A minibinder against an Lrp/AsnC family transcriptional regulator

The binder covers a surface of its target, an Lrp/AsnC family transcriptional regulator from Pseudomonadota, where an exposed β-strand runs beside a helix and continues into a loop. Nonpolar side chains form a patch between strand and helix, and charged ones lie around its rim.

Target sequence: MQQMTQRDLDPMDLRILDVLQQNGNASAAEIAEQVGLTATTAWRRISRLEEEGIIRQRVALLDREAVGLTVMVFATVRLSSQGRDAIEKFKQAVRKHPEILECYTMLGETDFLLRIVTRDIKAYEAFYLDYLSRFPGVQVVNSSIALAPIKETTALPLTKA

Starting binder sequence: DPEAERNARKAAELLAQARALAAGRPGASVTVFYRYEGGRVVQIDTELRLSPRFRLRWRPILR

Here is the predicted structure of the unmutated complex.
């Protein structure tokens, strides 16, 4: 009902969250054991964190090479200076394509940064020709293949006490 | 260096794919640039160009 501020997290909440982002399959009982709570108390805290949206979702993380998506491209996109209608139409086009894993607005000489995955370079060319280059307002696309990752983590730095 | 070896292998696979795609296509090219330190190649920049607007680049770290 009433929401004065964003989520209030105490040190125990942060410990619970840190366990979960390392092992999303951890049960409330397993988490309780690790952080020094009863299972009931851990369950209640986890439930609240989920209800408040602090735990956004629990999903499996896949190895993209193992599932055949061996090419990952970081693309920068600059739109023609056509105003807000083009920007909104571009965003809508982005949302329709599962090949695009991330899209961020940028500050500087480019408008957007995209992370795109495909099976191989031929598939990336097809995606570019059939879709990306035809997104509303696209003027320039610069594409770079990401090689093997040095670091790739979803874990946020939570506890600094 | 295992990471450098994985990158070199991946870059070689990508270069082979790029050359296959560029073969027989008018206006397509694969351009490779080398950087040397102490007489050794330490960086290779590759650019695949399939059309005036399609350019794809990668740069393996070799050390």
């Amino acid at each position: 009902m009433q929401q004065m501020t964003q989520r209030d997290l105490d040190p125990m909440d942060l410990r619970i969250l840190d366990v979960l982002q390392q092992n999303g399959n951890a049960s409330a009982a397993e988490i309780a054991e690790q952080v020094g709570l009863t299972a009931t108390t851990a369950w209640r805290r986890i439930s609240r964190l989920e209800e408040e949206g602090i735990i956004r979702q629990r999903v499996a993380l896949l190895d993209r090479e193992a599932v055949g998506l061996t090419v990952m491209v970081f693309a920068t996109v600059r739109l023609s200076s056509q105003g807000r209608d083009a920007i909104e139409k571009f965003k809508q086009a982005v949302r329709k394509h599962p090949e695009i894993l991330e899209c961020y607005t940028m500050l500087g000489e480019t408008d957007f940064l995209l992370r795109i995955v495909t099976r191989d370079i031929k598939a990336y060319e097809a995606f570019y020709l059939d879709y990306l280059s035809r997104f509303p307002g696209v003027q320039v696309v610069n594409s770079s293949i990401a090689l093997a990752p040095i670091k790739e983590t979803t874990a946020l730095p939570l506890t600094k006490a | 260096d295992p990471e450098a070896e994985r990158n070199a292998r991946k870059a070689a696979e990508l270069l082979a794919q790029a050359r296959a795609l560029a073969a027989g296509r008018p206006g397509a090219s694969v351009t490779v640039f080398y950087r040397y330190e102490g007489g050794r190649v330490v960086q290779i920049d590759t650019e695949l160009r399939l059309s005036p607007r399609f350019r794809l680049r990668w740069r393996p770290i070799l050390r």

The binder lays its first helix over target Ile121 and Ile145, and pairs its third strand with the target backbone at Ser143 and Ile145. All structures and outcomes here are predictions, with no measured affinities behind them. Each mutant is made from, and compared with, the best design so far, called the incumbent. Substitutions always refer to the binder.

1. R25S+L50K ranks lower than the starting design. Binder Arg25, in a loop, forms a salt bridge with target Glu125, and Leu50 on the binder's second strand rests against the same glutamate. Serine gives up the charge, and a lysine nearby apparently fails to compensate. The mutant cannot be placed reliably on the target, and the two effects cannot be separated.

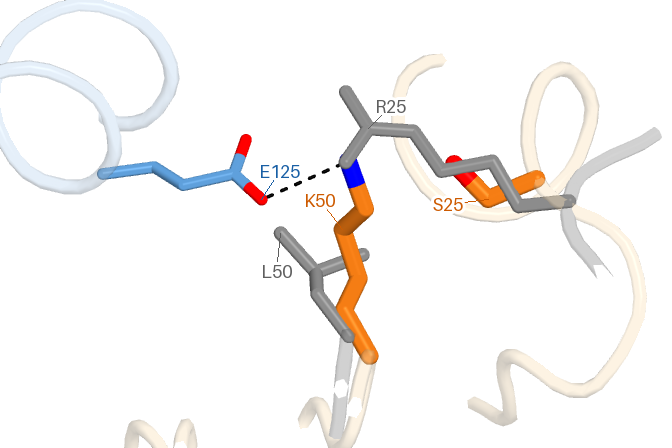
R25S and L50K beside target Glu125, with old side chains in gray, new ones in orange and the target in blue. Here and below, any dashes link polar atoms that lie close in one sampled model; the description keeps to bonds found in a majority of the models.

2. L56N is predicted to destabilize the complex greatly. From the third strand, binder Leu56 reaches into the patch formed by target Val73, Ile121, Tyr124, Ser143 and Ile145. Asparagine is branched like leucine, but its amide would probably shed water here without finding enough hydrogen-bond partners. No dependable binding geometry emerges, and leucine stays.

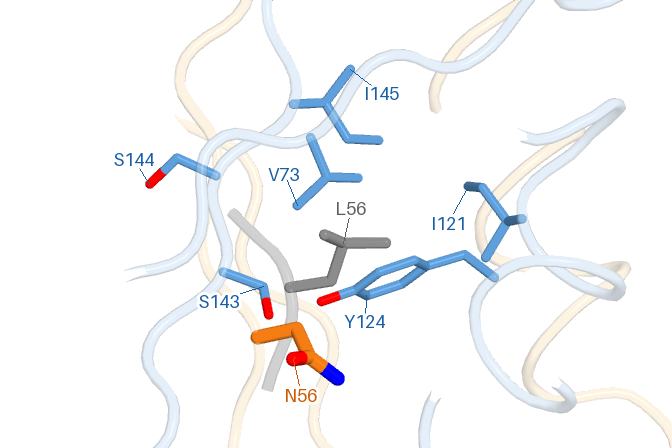
L56N laid onto the earlier design's pose, among target Val73, Ile121, Tyr124 and Ile145.

3. K10M+F54I is a poorer predicted binder. Lys10, on the binder helix, makes a salt bridge to target Glu65 and a hydrogen bond to the Thr70 backbone, neither of which methionine can supply. Phe54, on the binder's third strand, lies against target Tyr124, Glu125 and Tyr128, which isoleucine may cover less well. Either loss could be responsible, and the mutant's placement is uncertain.

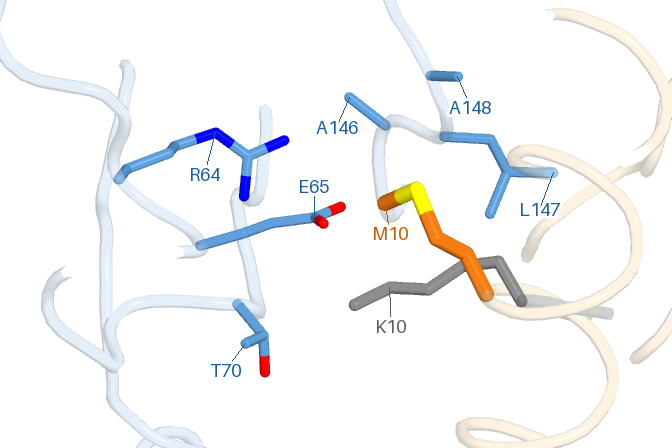
K10M with target Glu65, Thr70 and Leu147.

4. A11N comes out far ahead in the prediction and becomes the incumbent. Neither alanine nor asparagine at this helix position holds a steady contact with the target. Elsewhere, binder Trp58 loses its packing with target Ile121, as does binder Pro60 with target Leu147. The contacts do not explain the gain.

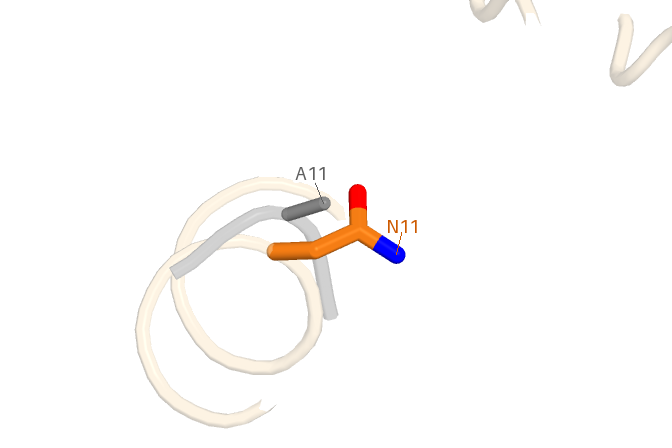
A11N, with no target residue near enough to be drawn.

5. L50M+R55P is expected to hurt badly. Binder Leu50 leans on target Glu125, while binder Arg55 only grazes target Ser143. Position 55 does, however, belong to the pairing strand, which proline could distort with its constrained ring and missing amide hydrogen. This remains an inference, since methionine enters alongside it and the mutant has no trustworthy pose.

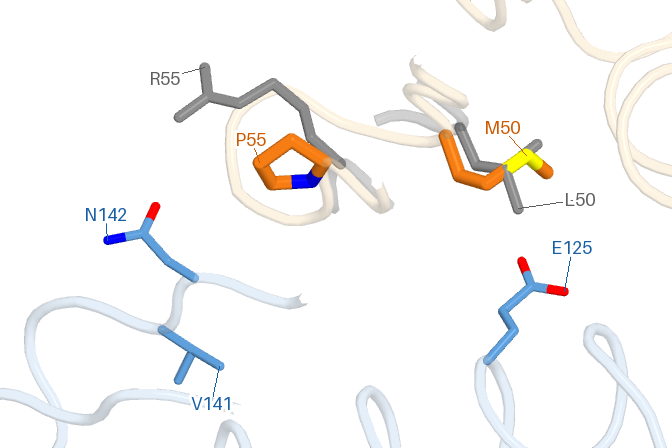
L50M and R55P with target Glu125, Val141 and Asn142.

6. L56A ranks far lower than the incumbent. Of the whole target patch that leucine touches, alanine reaches only Ile145. Nonpolar character alone therefore seems insufficient at binder position 56: the side chain must also be large enough to fill the space.

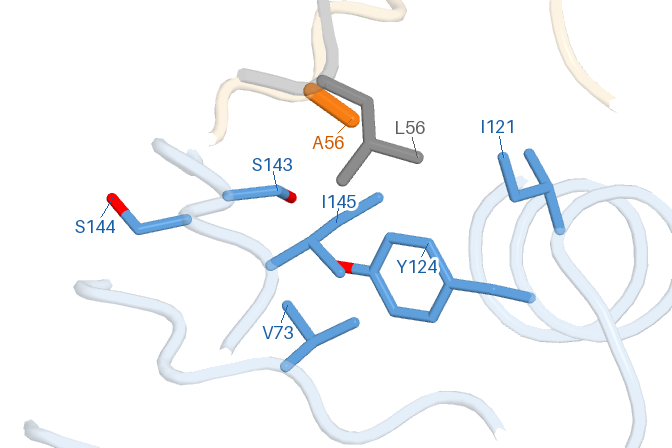
L56A among target Val73, Ile121, Tyr124, Ser143 and Ile145.

7. R53K+L56K falls far behind in the prediction. Binder Arg53, in the loop before the third strand, hydrogen-bonds through its backbone to target Tyr128 and through its side chain to the Gln139 backbone. The new contacts are too uncertain to describe. Given the other substitutions of binder Leu56, burying a charge in the nonpolar patch is the likelier cause, although it is not tested alone.

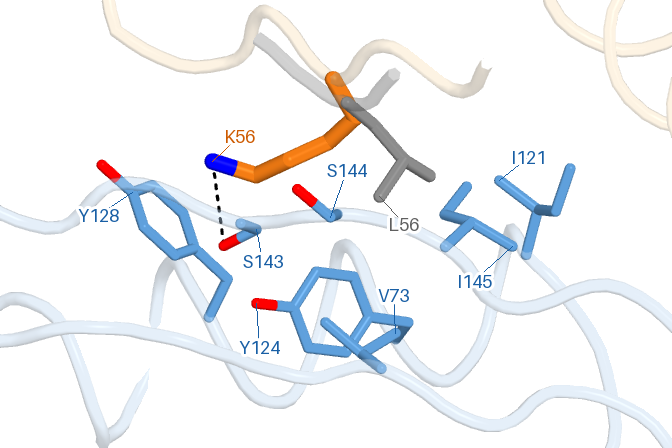
L56K with target Val73, Ile121, Tyr124, Tyr128 and Ile145.

8. A20Q+F54L ranks about level with the incumbent and is not carried forward. Position 20 on the binder helix has no steady target contact before or after. Binder Leu54 keeps target Glu125 and Tyr128 but loses Tyr124. Nearby, binder Leu56 parts from target Ile121 and Ser143, while binder Leu48 picks up Ile121, a rearrangement that may offset the loss of the ring.

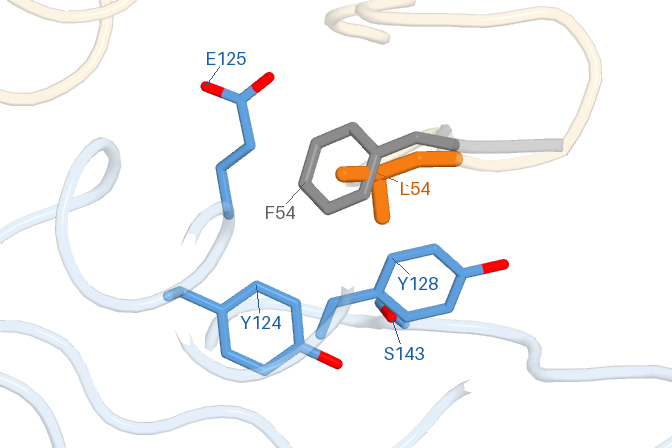
F54L beside target Tyr124, Glu125 and Tyr128.

9. R6A+N11Q is a better predicted binder, and both helix substitutions are kept. Binder position 6 only brushes target Ala148 as either residue, and Gln11, like the asparagine before it, has no steady target partner. Binder Trp58 regains target Ile121, and binder Pro60 regains target Leu147. The effect may be indirect, but these same contacts disappear in the much improved mutant 4, so they are a doubtful explanation.

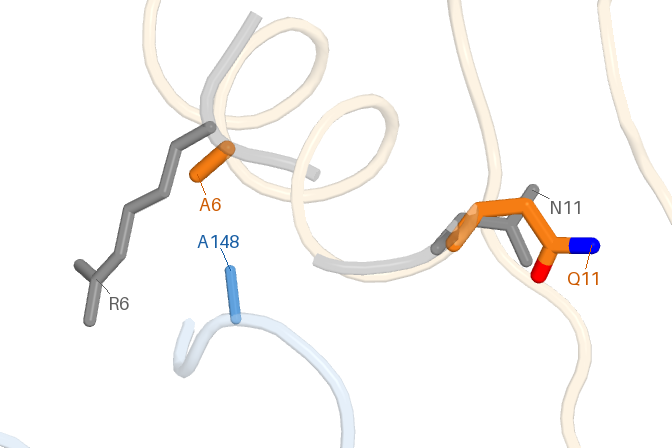
R6A and N11Q with target Ala148.

10. Y34E+P60A is predicted to stabilize the complex and takes over as the incumbent. Position 34, on the binder's first strand, makes no lasting target contact in either form. On the third strand, alanine largely withdraws from target Leu147, and Leu14 of the binder helix now packs there. A smaller residue 60 may let the helix settle against the target loop, though Y34E could also account for the gain.

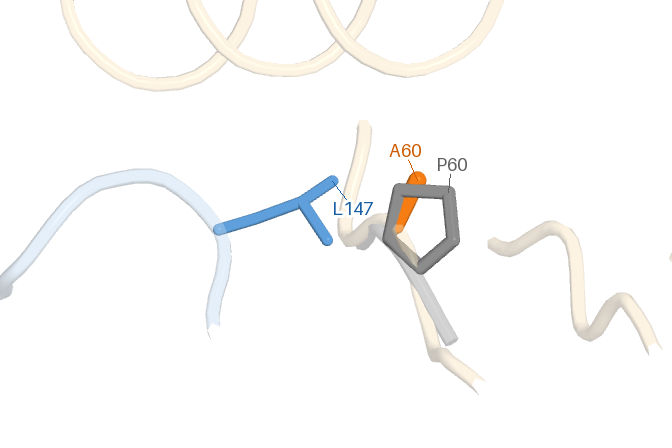
P60A beside target Leu147.

11. With A60I, the design ranks lower. Isoleucine restores packing between binder position 60 and target Leu147, but binder Asn7 and Leu14 both lose that leucine, and Asn7 also loses its hydrogen bond to the target Ala148 backbone. The branched side chain appears to win its own contact at the helix's expense, so Ala60 remains.

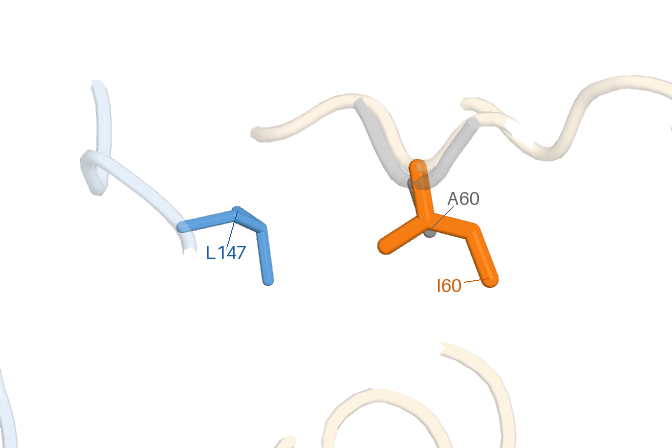
A60I beside target Leu147.

12. R53L+F54L comes out behind in the prediction. The backbone hydrogen bond from binder position 53 to target Tyr128 survives. As in mutant 8, binder Leu54 misses target Tyr124, and binder Leu56 loses target Ile121 and Ser143. This time binder Trp58 also leaves Ile121, and no new contact compensates. Thinner packing is a plausible cause, but F54L cannot take the blame alone, since it is tolerated alongside A20Q.

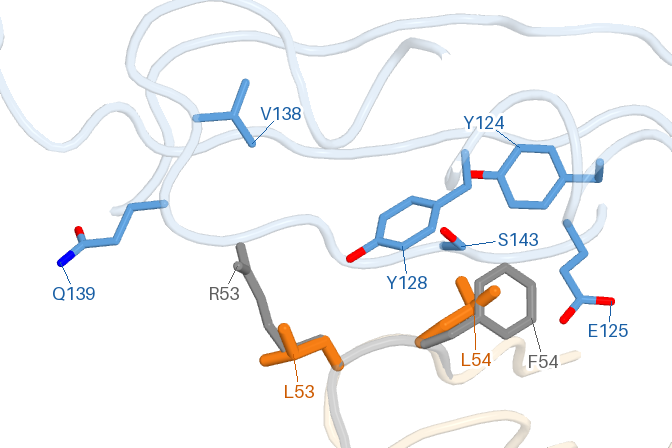
R53L and F54L with target Tyr124, Glu125, Tyr128 and Gln139.

13. L50F+R57M is a far poorer predicted binder. Binder Phe50 still meets target Glu125, and binder Met57 preserves the backbone pairing with target Ser143 and Ile145. The visible loss is the hydrogen bond from the arginine side chain to target Asn142. That bond may matter, or the larger ring may fit poorly at position 50; this pair does not distinguish the two.

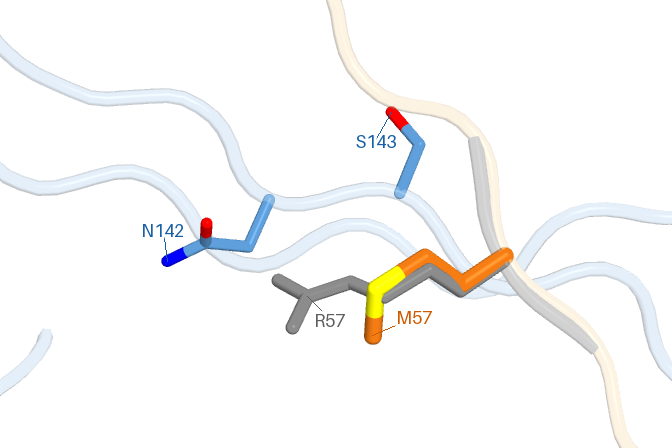
R57M with target Asn142 and Ser143.

14. L50N+R59K is expected to hurt binding. Binder Asn50 stays against target Glu125 and adds a hydrogen bond to it, while binder Arg55 gains one to target Asn142. Position 59, on the third strand, only skims target Leu147 as arginine or lysine. The contacts do not account for the decline, although new hydrogen bonds often do little more than replace those made with water.

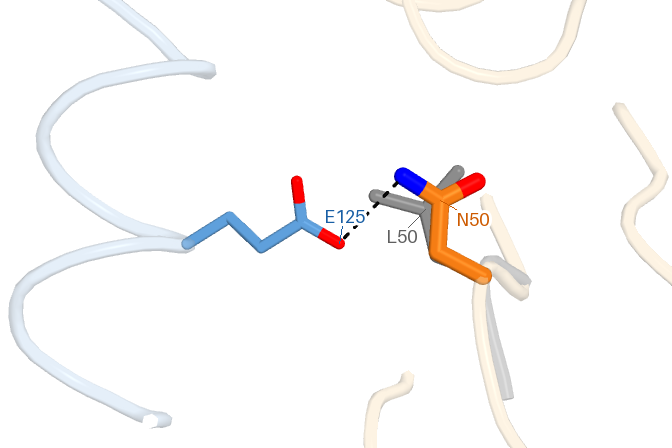
L50N beside target Glu125.

15. E3G leaves the ranking essentially unchanged, and the incumbent stands. Near the start of the binder helix, Glu3 lies against target Ile150, whereas glycine makes only a glancing contact with target Ala148. Packing at this edge of the interface seems to contribute little.

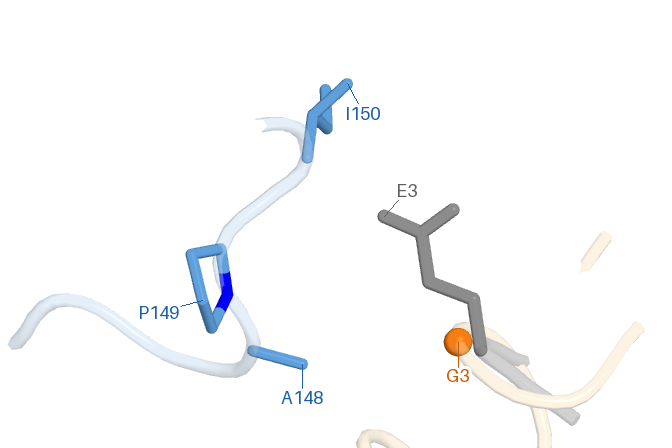
E3G with target Ala148, Pro149 and Ile150.

16. R53S makes no clear difference in the prediction and is not adopted. Serine retains the hydrogen bond from the binder loop to target Tyr128. Because that bond comes from the binder's backbone, the long, charged arginine side chain appears dispensable.

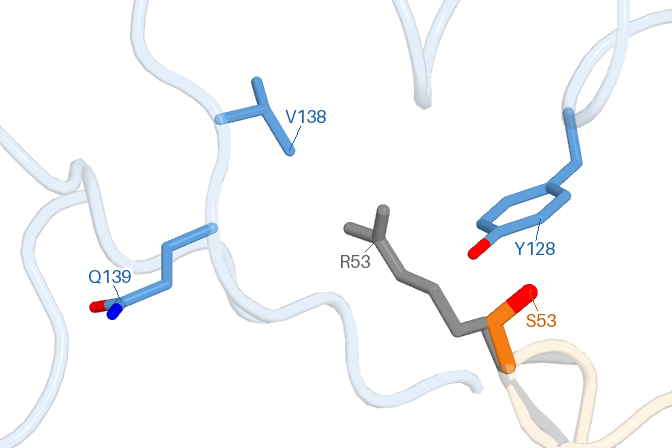
R53S with target Tyr128, Val138 and Gln139.

The best design overall is mutant 10, which differs from the start by R6A+A11Q+Y34E+P60A. It ranks far higher than the starting design, and its interface is modelled with confidence.

Final binder sequence: DPEAEANARKQAELLAQARALAAGRPGASVTVFERYEGGRVVQIDTELRLSPRFRLRWRAILR

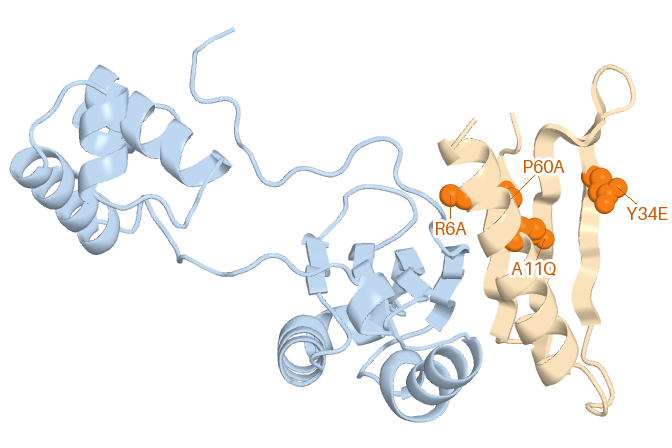
The final complex, with the target in pale blue, the binder in pale orange and side chains that differ from the start as orange spheres.

Against this target, the predictions favor a binder that pairs a strand with the backbone of target Ser143 and Ile145 and fills the adjacent nonpolar patch. The clearest preference is for a sizeable hydrophobic side chain at binder position 56, where leucine far outranks both alanine and asparagine. Binder Leu14, Leu21, Phe54 and Trp58 extend that packing. Of these, only Phe54 is varied, and its ring reaches target Tyr124 where leucine does not.

Around the rim, the favored design keeps binder Lys10 and Arg25 opposite target Glu65 and Glu125, binder Arg57 at target Asn142, and binder Leu50 against Glu125. Mutants replacing these residues all rank lower, though each carries a second substitution. Binder Asn7 and Gln17 add hydrogen bonds to the target backbone, while positions 3 and 53 tolerate smaller residues. The predictions also favor an amide over alanine at binder position 11, for reasons the contacts do not reveal, and a small residue at 60. They argue against a small or polar residue at 56, against bulk at 60 that crowds the helix away from target Leu147, and, less directly, against a charge in the nonpolar patch or a proline at binder position 55.